A phenylalanine on a loop is the landmark of this binding site on an archaeal thioredoxin domain-containing protein. Around it lie polar and acidic loop residues and a largely nonpolar stretch of helix. The binder is a helical minibinder of 83 residues. All structures here are models, and the effects on binding are computed estimates that no experiment has tested.

Target sequence: MLQIGEAAPEFDTETYFPEKKEIKKIKLSDYRGKWVILTFYPGDFTFVCATDIEALMGSYDKFLKEGAQVFGISEDSVFSHKAWCDTSPRVSKSKIPLIDDYTKEIAKNYGFLDSKGYQAQRGLVIIDPEGKIQYEAMFNDGLGKDVRHIYGAFMGLKVLHDTPEGEGHMCAIPADWTPGESPLDINVVRDIGKL

Starting binder: HESRDLDEMIRRAFEEAERQRREYLESGDPEEFEGDLSRRVERLFNLAAALEEMKKKDDDDEFVRRVLEDFAENNGLLEILHH

Backbone model:
């Protein structure tokens, strides 16, 4: 597992962009100034992975509007990604770009490669505009992602990132917070013992 | 060269998926077919079906072959599909 607050490992690889049906190389560092949400999945042409992509697509424009680019990643080639997008009923309407990790280096460097070295485990990483890891989760292979939770986590992290902190003041996101609610504004001198 | 006929490779992908499924079911422990292994078989069936559909629609044979060969290489299946 990677450490929160440390630099996310760089990558430079081909990515399939389904909206315009284009294959382009991207670098993680090209996305400085934006949030990046990486969704690791075991592979194209599987049932649970298709539902994740479909559910994420339902909120994709909301992520973009708030300054987050979402990517899917598997060890399949960009050609597999295109074929999957062209043929899968659940995936065919998705705009979510799919990163080619054919060499398995991205999953390895992020700690999601399975013990046999074959495919990524199901996972999620949120990277801030400075390229630092702020959220990391790994899931059971049969457990689809909860997109409401992912969006809430991203929005909470965005509030923390965008809210300056002064001496004796802290911003925090409380449990069960919903985007649009106020964060906690804690004065550690005034508020000690009241939390 | 002719051992790499695309229609034959797709057919071998279906056959390999069924062989893997049958082998585990006949081993007397169908619960070992669950998890990662059953997902590999699921992927191979779904991939082969998708490529067959694309080929019937006159999609580029070189593209279809590239998808299948990349998958086979990534999963240790090249010799089986080329055999």
């Amino acid at each position: 597992m990677l450490q929160i607050g440390e630099a996310a490992p760089e990558f430079d690889t081909e990515t399939y962009f389904p909206e315009k049906k284009e294959i382009k190389k991207i670098k993680l560092s090209d996305y400085r100034g934006k949030w990046v949400i990486l969704t690791f999945y075991p592979g194209d042409f599987t049932f649970v992975c298709a539902t994740d992509i479909e559910a994420l697509m339902g909120s994709y424009d909301k992520f973009l509007k708030e300054g987050a680019q979402v990517f899917g990643i598997s060890e399949d080639s960009v050609f597999s990604h295109k074929a999957w997008c062209d043929t899968s009923p659940r995936v065919s309407k998705s705009k979510i770009p799919l990163i080619d990790d054919y060499t398995k280096e991205i999953a390895k460097n992020y700690g999601f490669l399975d013990s046999k070295g074959y495919q990524a485990q199901r996972g999620l990483v949120i990277i801030d505009p400075e390229g630092k890891i702020q959220y990391e989760a790994m899931f059971n292979d049969g457990l689809g992602k909860d997109v409401r939770h992912i969006y809430g986590a991203f929005m909470g992290l965005k509030v923390l990132h965008d809210t300056p902190e002064g001496e004796g003041h802290m911003c925090a996101i409380p449990a069960d917070w919903t985007p649009g609610e106020s964060p906690l504004d804690i004065n550690v001198v005034r508020d000690i013992g009241k939390l | 060269h002719e051992s790499r006929d695309l229609d034959e490779m797709i057919r071998r992908a279906f056959e390999e998926a069924e062989r893997q499924r049958r082998e585990y079911l006949e081993s007397g422990d169908p619960e070992e077919f669950e998890g990662d292994l059953s997902r590999r078989v699921e992927r191979l069936f779904n991939l082969a079906a998708a490529l067959e559909e694309m080929k019937k629609k006159d999609d580029d044979d070189e593209f279809v072959r590239r998808v299948l060969e990349d998958f086979a290489e990534n999963n240790g299946l090249l010799e089986i599909l080329h055999h």

The binder's helix 2 runs past that phenylalanine, target F45, while its helix 3 lies against target S77, F79, A83 and Y102. The starting design is the first running best.

## Step 1: D70R

Binder D70, in helix 3, hydrogen-bonds to target S77, rests against S77 and Y102, and shares a backbone hydrogen bond with Y102. D70R is predicted to weaken binding greatly, and no reliable complex emerges. A long, positive side chain probably cannot replace a compact carboxylate beside the serine hydroxyl. The start remains the running best.

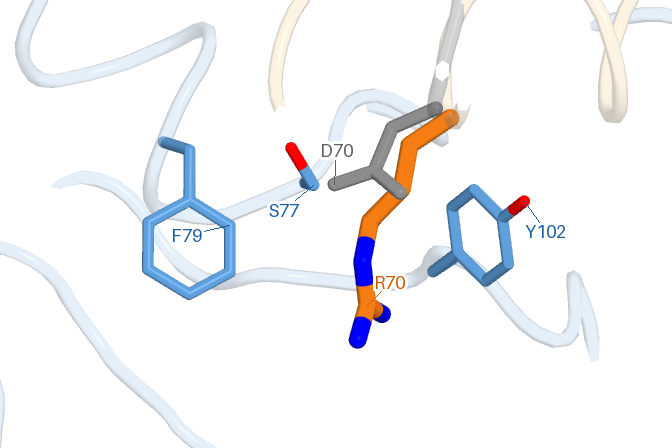
D70R beside target S77, F79 and Y102, with the old side chain gray, the new one orange and target residues blue. Throughout, dashed lines are the polar contacts of just the one model drawn; the text counts only contacts that most of the models share.

## Step 2: E53Q, N74L, L78E

Binder N74, in helix 3, touches target Y102 and hydrogen-bonds to K104 and the E75 backbone. Binder E53 (helix 2) and L78 (helix 4) have no lasting target contacts. Together, the mutations are predicted to strengthen binding, and all three enter the running best.

L74 lies against target E75, D76 and Y102, Q53 reaches target T87, and E78 stays unengaged. Binder D70 loses its packing against Y102. Nonpolar packing at position 74 may outweigh the lost hydrogen bonds, but no mutation can be credited alone.

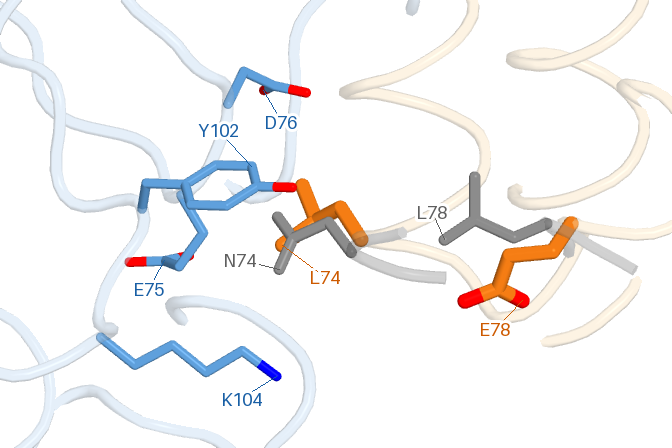
N74L and L78E, with target E75, D76, Y102 and K104.

## Step 3: L74I

Isoleucine replaces the binder leucine that meets target E75, D76 and Y102. The prediction is weaker binding, so L74 stays. I74 still touches E75 and Y102 but misses D76. Branching close to the backbone may suit this surface, and the helix, less well.

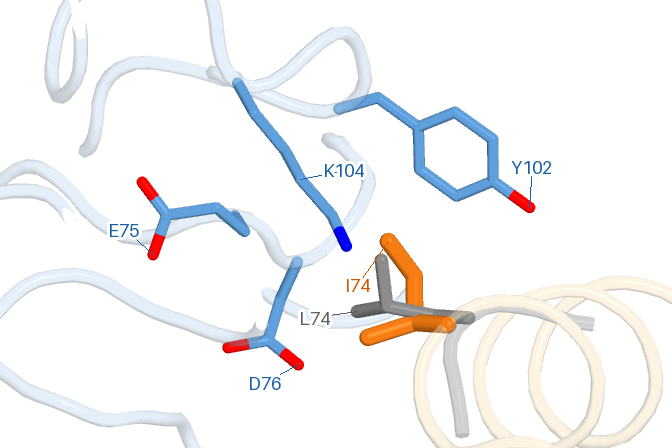
L74I among target E75, D76, Y102 and K104.

## Step 4: D36E, E42I, D70Y

Binder D36, in a loop, has no stable partner. E42, in helix 2, contacts target T46 and F47 and hydrogen-bonds to the F47 backbone, while D70 bonds to target S77 and Y102. Predicted binding weakens sharply, and the set is dropped. The binder's placement becomes uncertain, perhaps because both hydrogen-bonding carboxylates are gone.

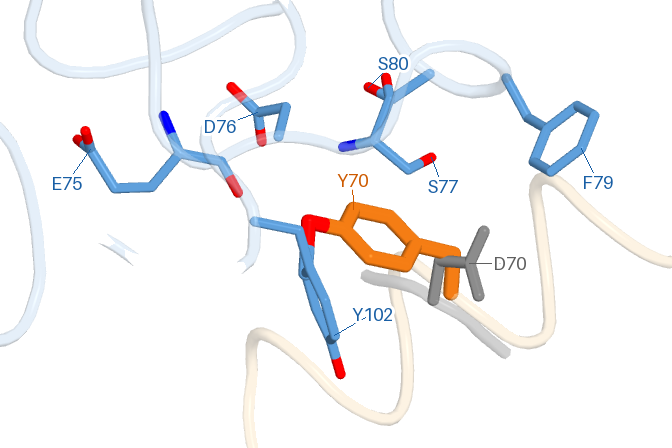
D70Y with target E75, D76, S77, F79, S80 and Y102.

## Step 5: R66P

Binder R66, in helix 3, leans on target F79. Proline here is predicted to weaken binding severely, and R66 is retained. No dependable pose is found. Lacking a backbone NH, proline probably distorts the helix that also carries binder F63, V67 and D70.

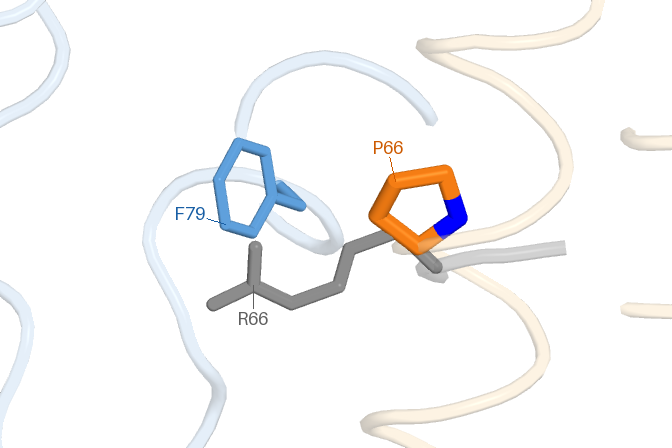
R66P next to target F79.

## Step 6: D70Y

Tyrosine, now the only mutation, replaces the binder aspartate bonded to target S77 and Y102. Modeled binding is far weaker, so D70 stays. The complex again cannot be placed with confidence, showing that D70Y alone suffices for a loss like that in step 4. The ring is probably too bulky for this polar spot.

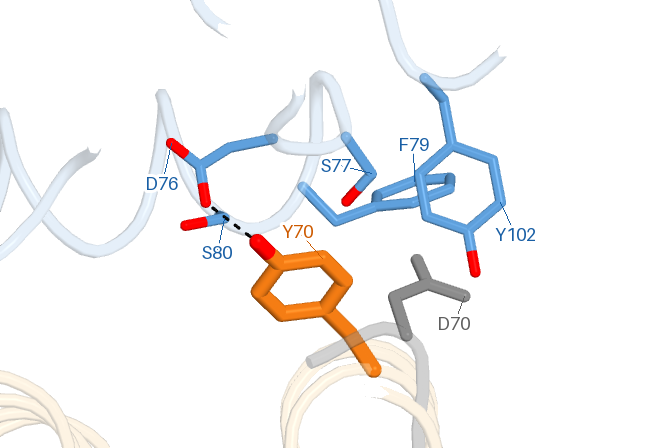
D70Y near target D76, S77, F79, S80 and Y102.

## Step 7: R43K, L47G, D70E

In the running best, helix 2 residue R43 touches target G43 and T46 and hydrogen-bonds to Q119. Binder L47 covers target F45, and D70 holds target S77 and Y102. The combination is predicted to weaken binding greatly and is discarded.

Without a trustworthy pose, the causes cannot be separated. Glycine removes a nonpolar side chain and may loosen the helix, while glutamate keeps the charge at position 70 but may be too long.

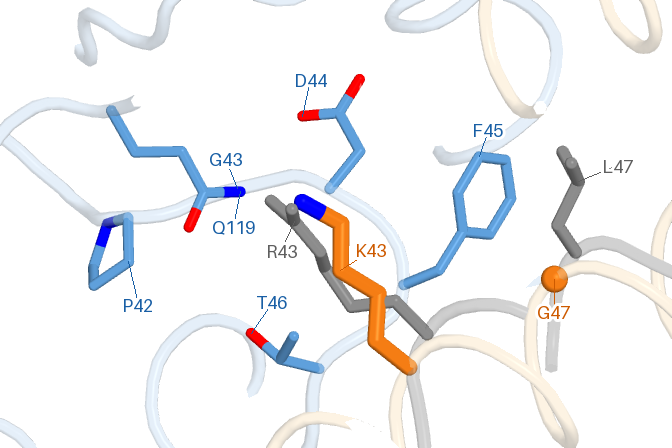
R43K and L47G with target P42, G43, D44, F45, T46 and Q119.

## Step 8: F63W

Binder F63, in helix 3, sits on target F79, K82 and A83. Tryptophan is predicted to weaken binding and is not kept. W63 reaches target I23 and hydrogen-bonds to the F79 backbone, but leaves A83. Elsewhere, binder D70 regains packing with target Y102, and L74 loses target D76. Despite its new contacts, the larger ring may sit less snugly against the target helix.

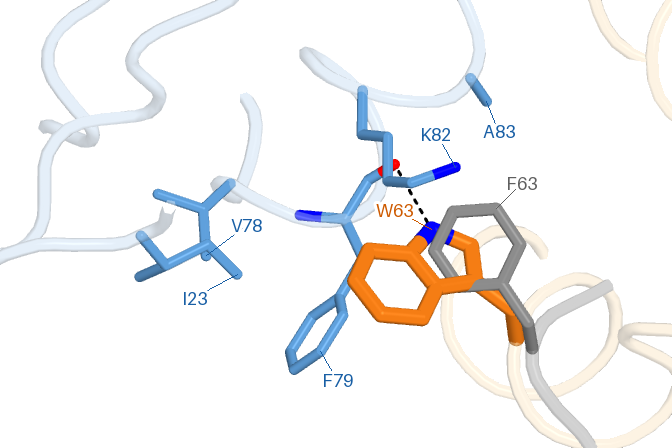
F63W among target I23, V78, F79, K82 and A83.

## Step 9: R66M

Methionine takes the place of the binder arginine resting on target F79. Binding is predicted to weaken, leaving the running best unchanged. M66 also touches F79, so the contacts do not explain the difference.

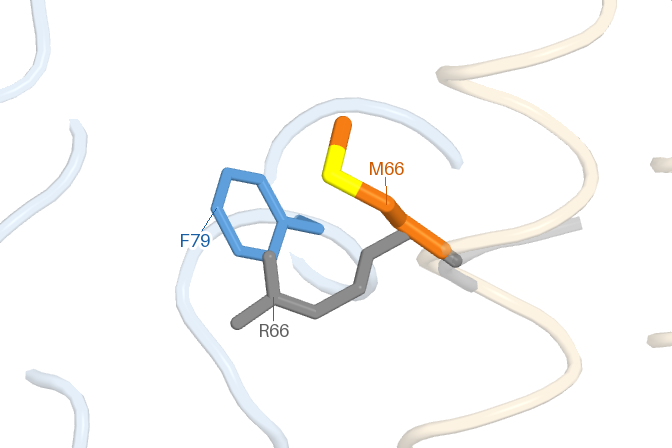
R66M beside target F79.

## Step 10: Q53H, M54W, V67Y

In binder helix 2, Q53 touches target T87, and M54 touches A83 and T87. V67, in helix 3, meets target F79 and A83. A large loss of binding is predicted, and none of the mutations is carried forward. The variant has no well-defined pose. Two large aromatic side chains converging near the small A83 may hold the helices apart, though neither is tested alone.

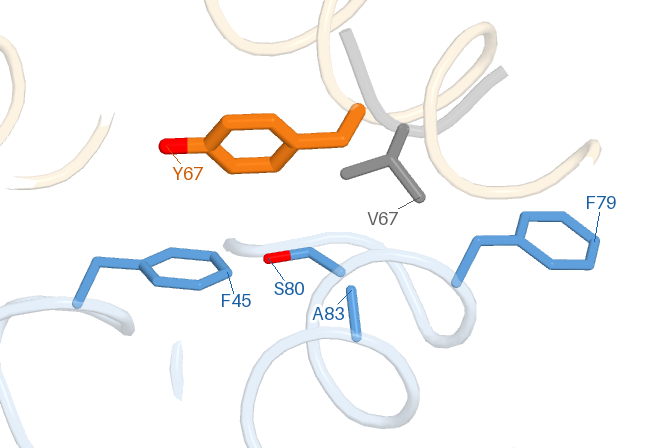
V67Y, with the variant laid onto the earlier design's pose, near target F45, F79, S80 and A83.

## Step 11: R39S

Binder R39, in helix 2, forms a salt bridge with target D141. Serine leaves predicted binding about the same, and R39 stays. S39 only grazes target T46 and Q119, while binder D36 picks up target Y118. The salt bridge may be worth little, or the new contact may offset its loss.

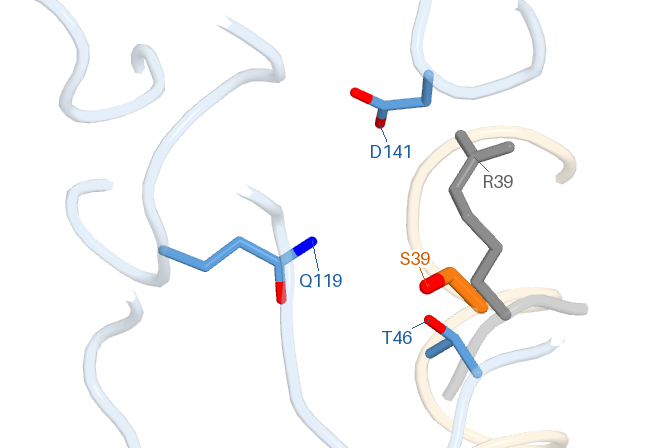
R39S with target T46, Q119 and D141.

## Step 12: R43Q

Glutamine replaces binder R43, which contacts target G43 and T46 and hydrogen-bonds to Q119. This mutation is predicted to strengthen binding and joins the running best.

Q43 keeps the T46 and Q119 contacts and adds hydrogen bonds to target D76 and the D44 backbone. Binder R39 gains packing with target P42 and a hydrogen bond to Q119, while Q53 loses target T87 and L74 loses target D76. A shorter side chain whose amide both donates and accepts hydrogen bonds probably matches these polar loops better.

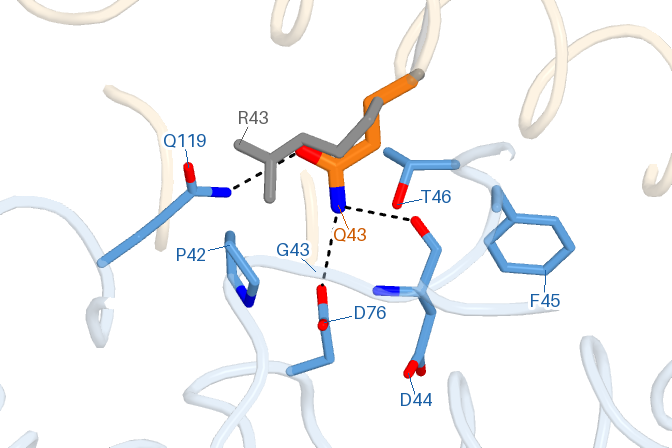
R43Q among target P42, G43, D44, F45, T46, D76 and Q119.

## Step 13: L47V

Binder L47 lies against target F45. With valine, predicted binding hardly changes, and the running best keeps leucine. V47 still reaches the ring, suggesting that a smaller aliphatic side chain is enough.

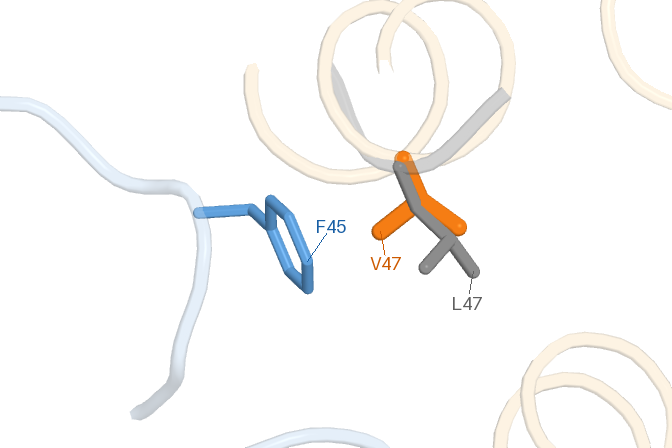
L47V next to target F45.

## Step 14: G35R, R39M, M54L

Binder G35, in a loop, has no regular target contact. R39 now touches target P42 and T46, hydrogen-bonds to Q119 and pairs with D141, while M54 meets target A83 and T87. Modeled binding is essentially unchanged, and the set is not adopted.

R35 finds no partner, L54 preserves the methionine's contacts, and M39 keeps only P42 and T46. Binder R40 loses target Y118, and Q43 loses its bond to Q119. As in step 11, the salt bridge appears dispensable.

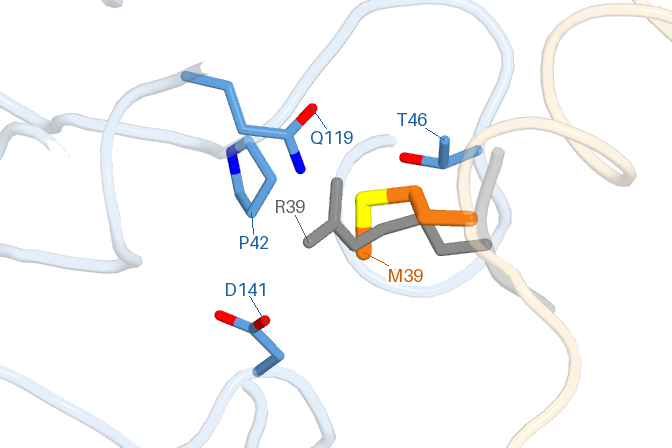
R39M near target P42, T46, Q119 and D141.

## Step 15: L74K

Binder L74 now rests on target E75 and Y102. Lysine is predicted to weaken binding, so leucine remains. K74 touches the same residues without forming a salt bridge to E75. Its charge may be unwelcome near target K104, although the contacts alone do not settle this.

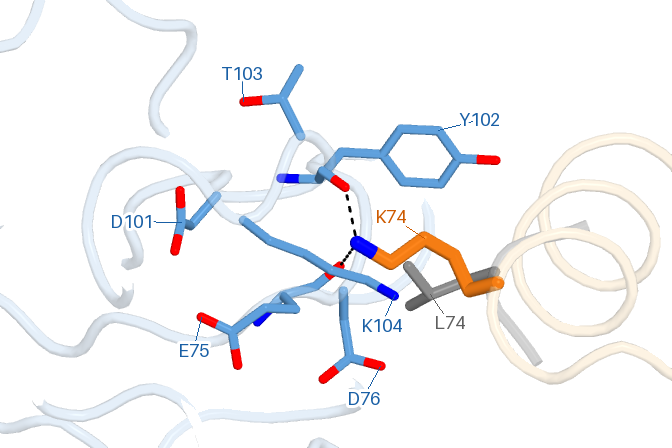
L74K with target E75, D76, D101, Y102, T103 and K104.

## Step 16: N46S, D70L, N75W

Binder N46, in helix 2, touches target F45 and hydrogen-bonds to its backbone. In helix 3, D70 bonds to target S77 and Y102, while N75 has no consistent partner. Predicted binding falls steeply, and the running best stands. No convincing complex forms. Leucine's side chain cannot hydrogen-bond to S77, which fits the earlier losses at position 70, but the other mutations may contribute.

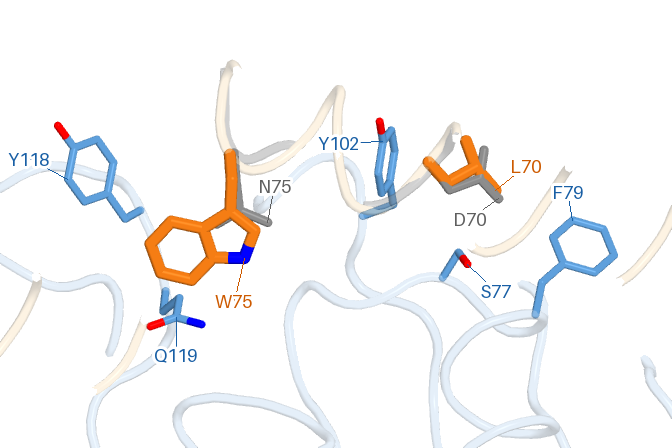
D70L and N75W with target S77, F79, Y102, Y118 and Q119.

## Step 17: K57R

Binder K57, in helix 2, makes no sustained contact with the target. Arginine has no clear effect on predicted binding and is not kept. R57 merely brushes target D86, probably too lightly to matter.

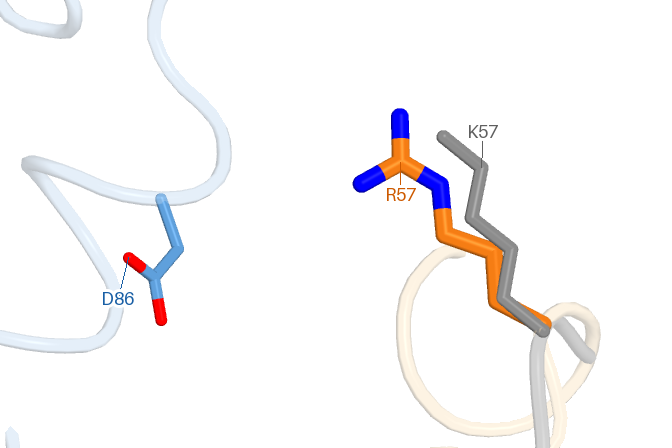
K57R near target D86.

## Step 18: M54Q, F63Y, R66K

Binder M54 contacts target A83 and T87, F63 covers target F79, K82 and A83, and R66 leans on F79. These mutations are predicted to weaken binding greatly and are dropped.

Q54 only skims target D86 and T87. Y63 hydrogen-bonds to the A83 backbone but loses F79, which K66 still touches. Poorer nonpolar packing along the target helix is a plausible cause, though each mutation's share is unknown.

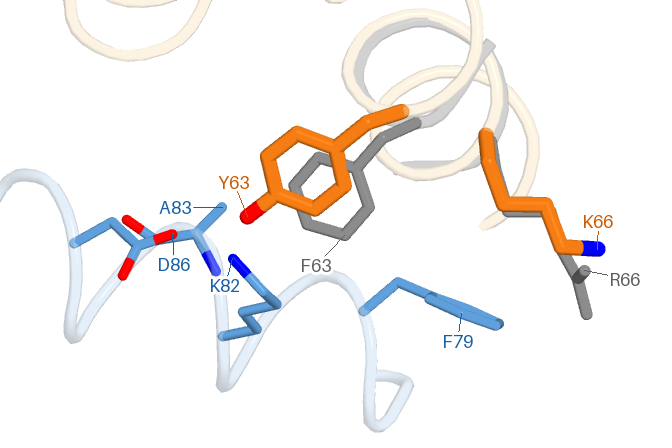
F63Y and R66K with target F79, K82, A83 and D86.

## Final design

The best design overall comes from step 12 and carries R43Q, E53Q, N74L and L78E. It is predicted to bind much more strongly than the start, with a confidently modeled interface.

Final binder: HESRDLDEMIRRAFEEAERQRREYLESGDPEEFEGDLSRRVEQLFNLAAALEQMKKKDDDDEFVRRVLEDFAELNGLEEILHH

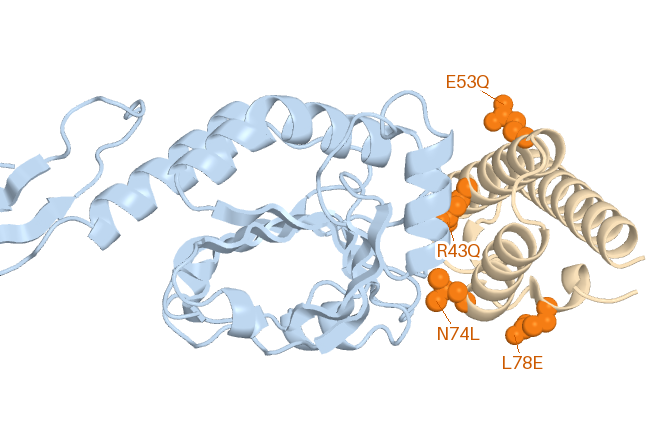
The final complex, with the target pale blue, the binder pale orange and side chains that differ from the start as orange spheres.

## What this target wants

On binder helix 3, the predictions favor aspartate at 70, hydrogen-bonded to target S77. Every variant without it fares far worse, although only arginine and tyrosine are tried alone. They also favor leucine over isoleucine or lysine at 74, against target Y102, and phenylalanine at 63 and arginine at 66, around target F79.

On helix 2, they favor glutamine at 43, linking target D44, D76 and Q119, and accept leucine or valine at 47 against target F45. Binder E42 and N46 hydrogen-bond to the target backbone, but neither is varied alone. Positions 39 and 57 tolerate the changes tried.

The predictions argue against proline within helix 3 and against trading close packing for an extra hydrogen bond at 63. Less certainly, since the evidence comes from combined mutations, they favor modest nonpolar side chains at 54 and 67 over large aromatics facing target A83.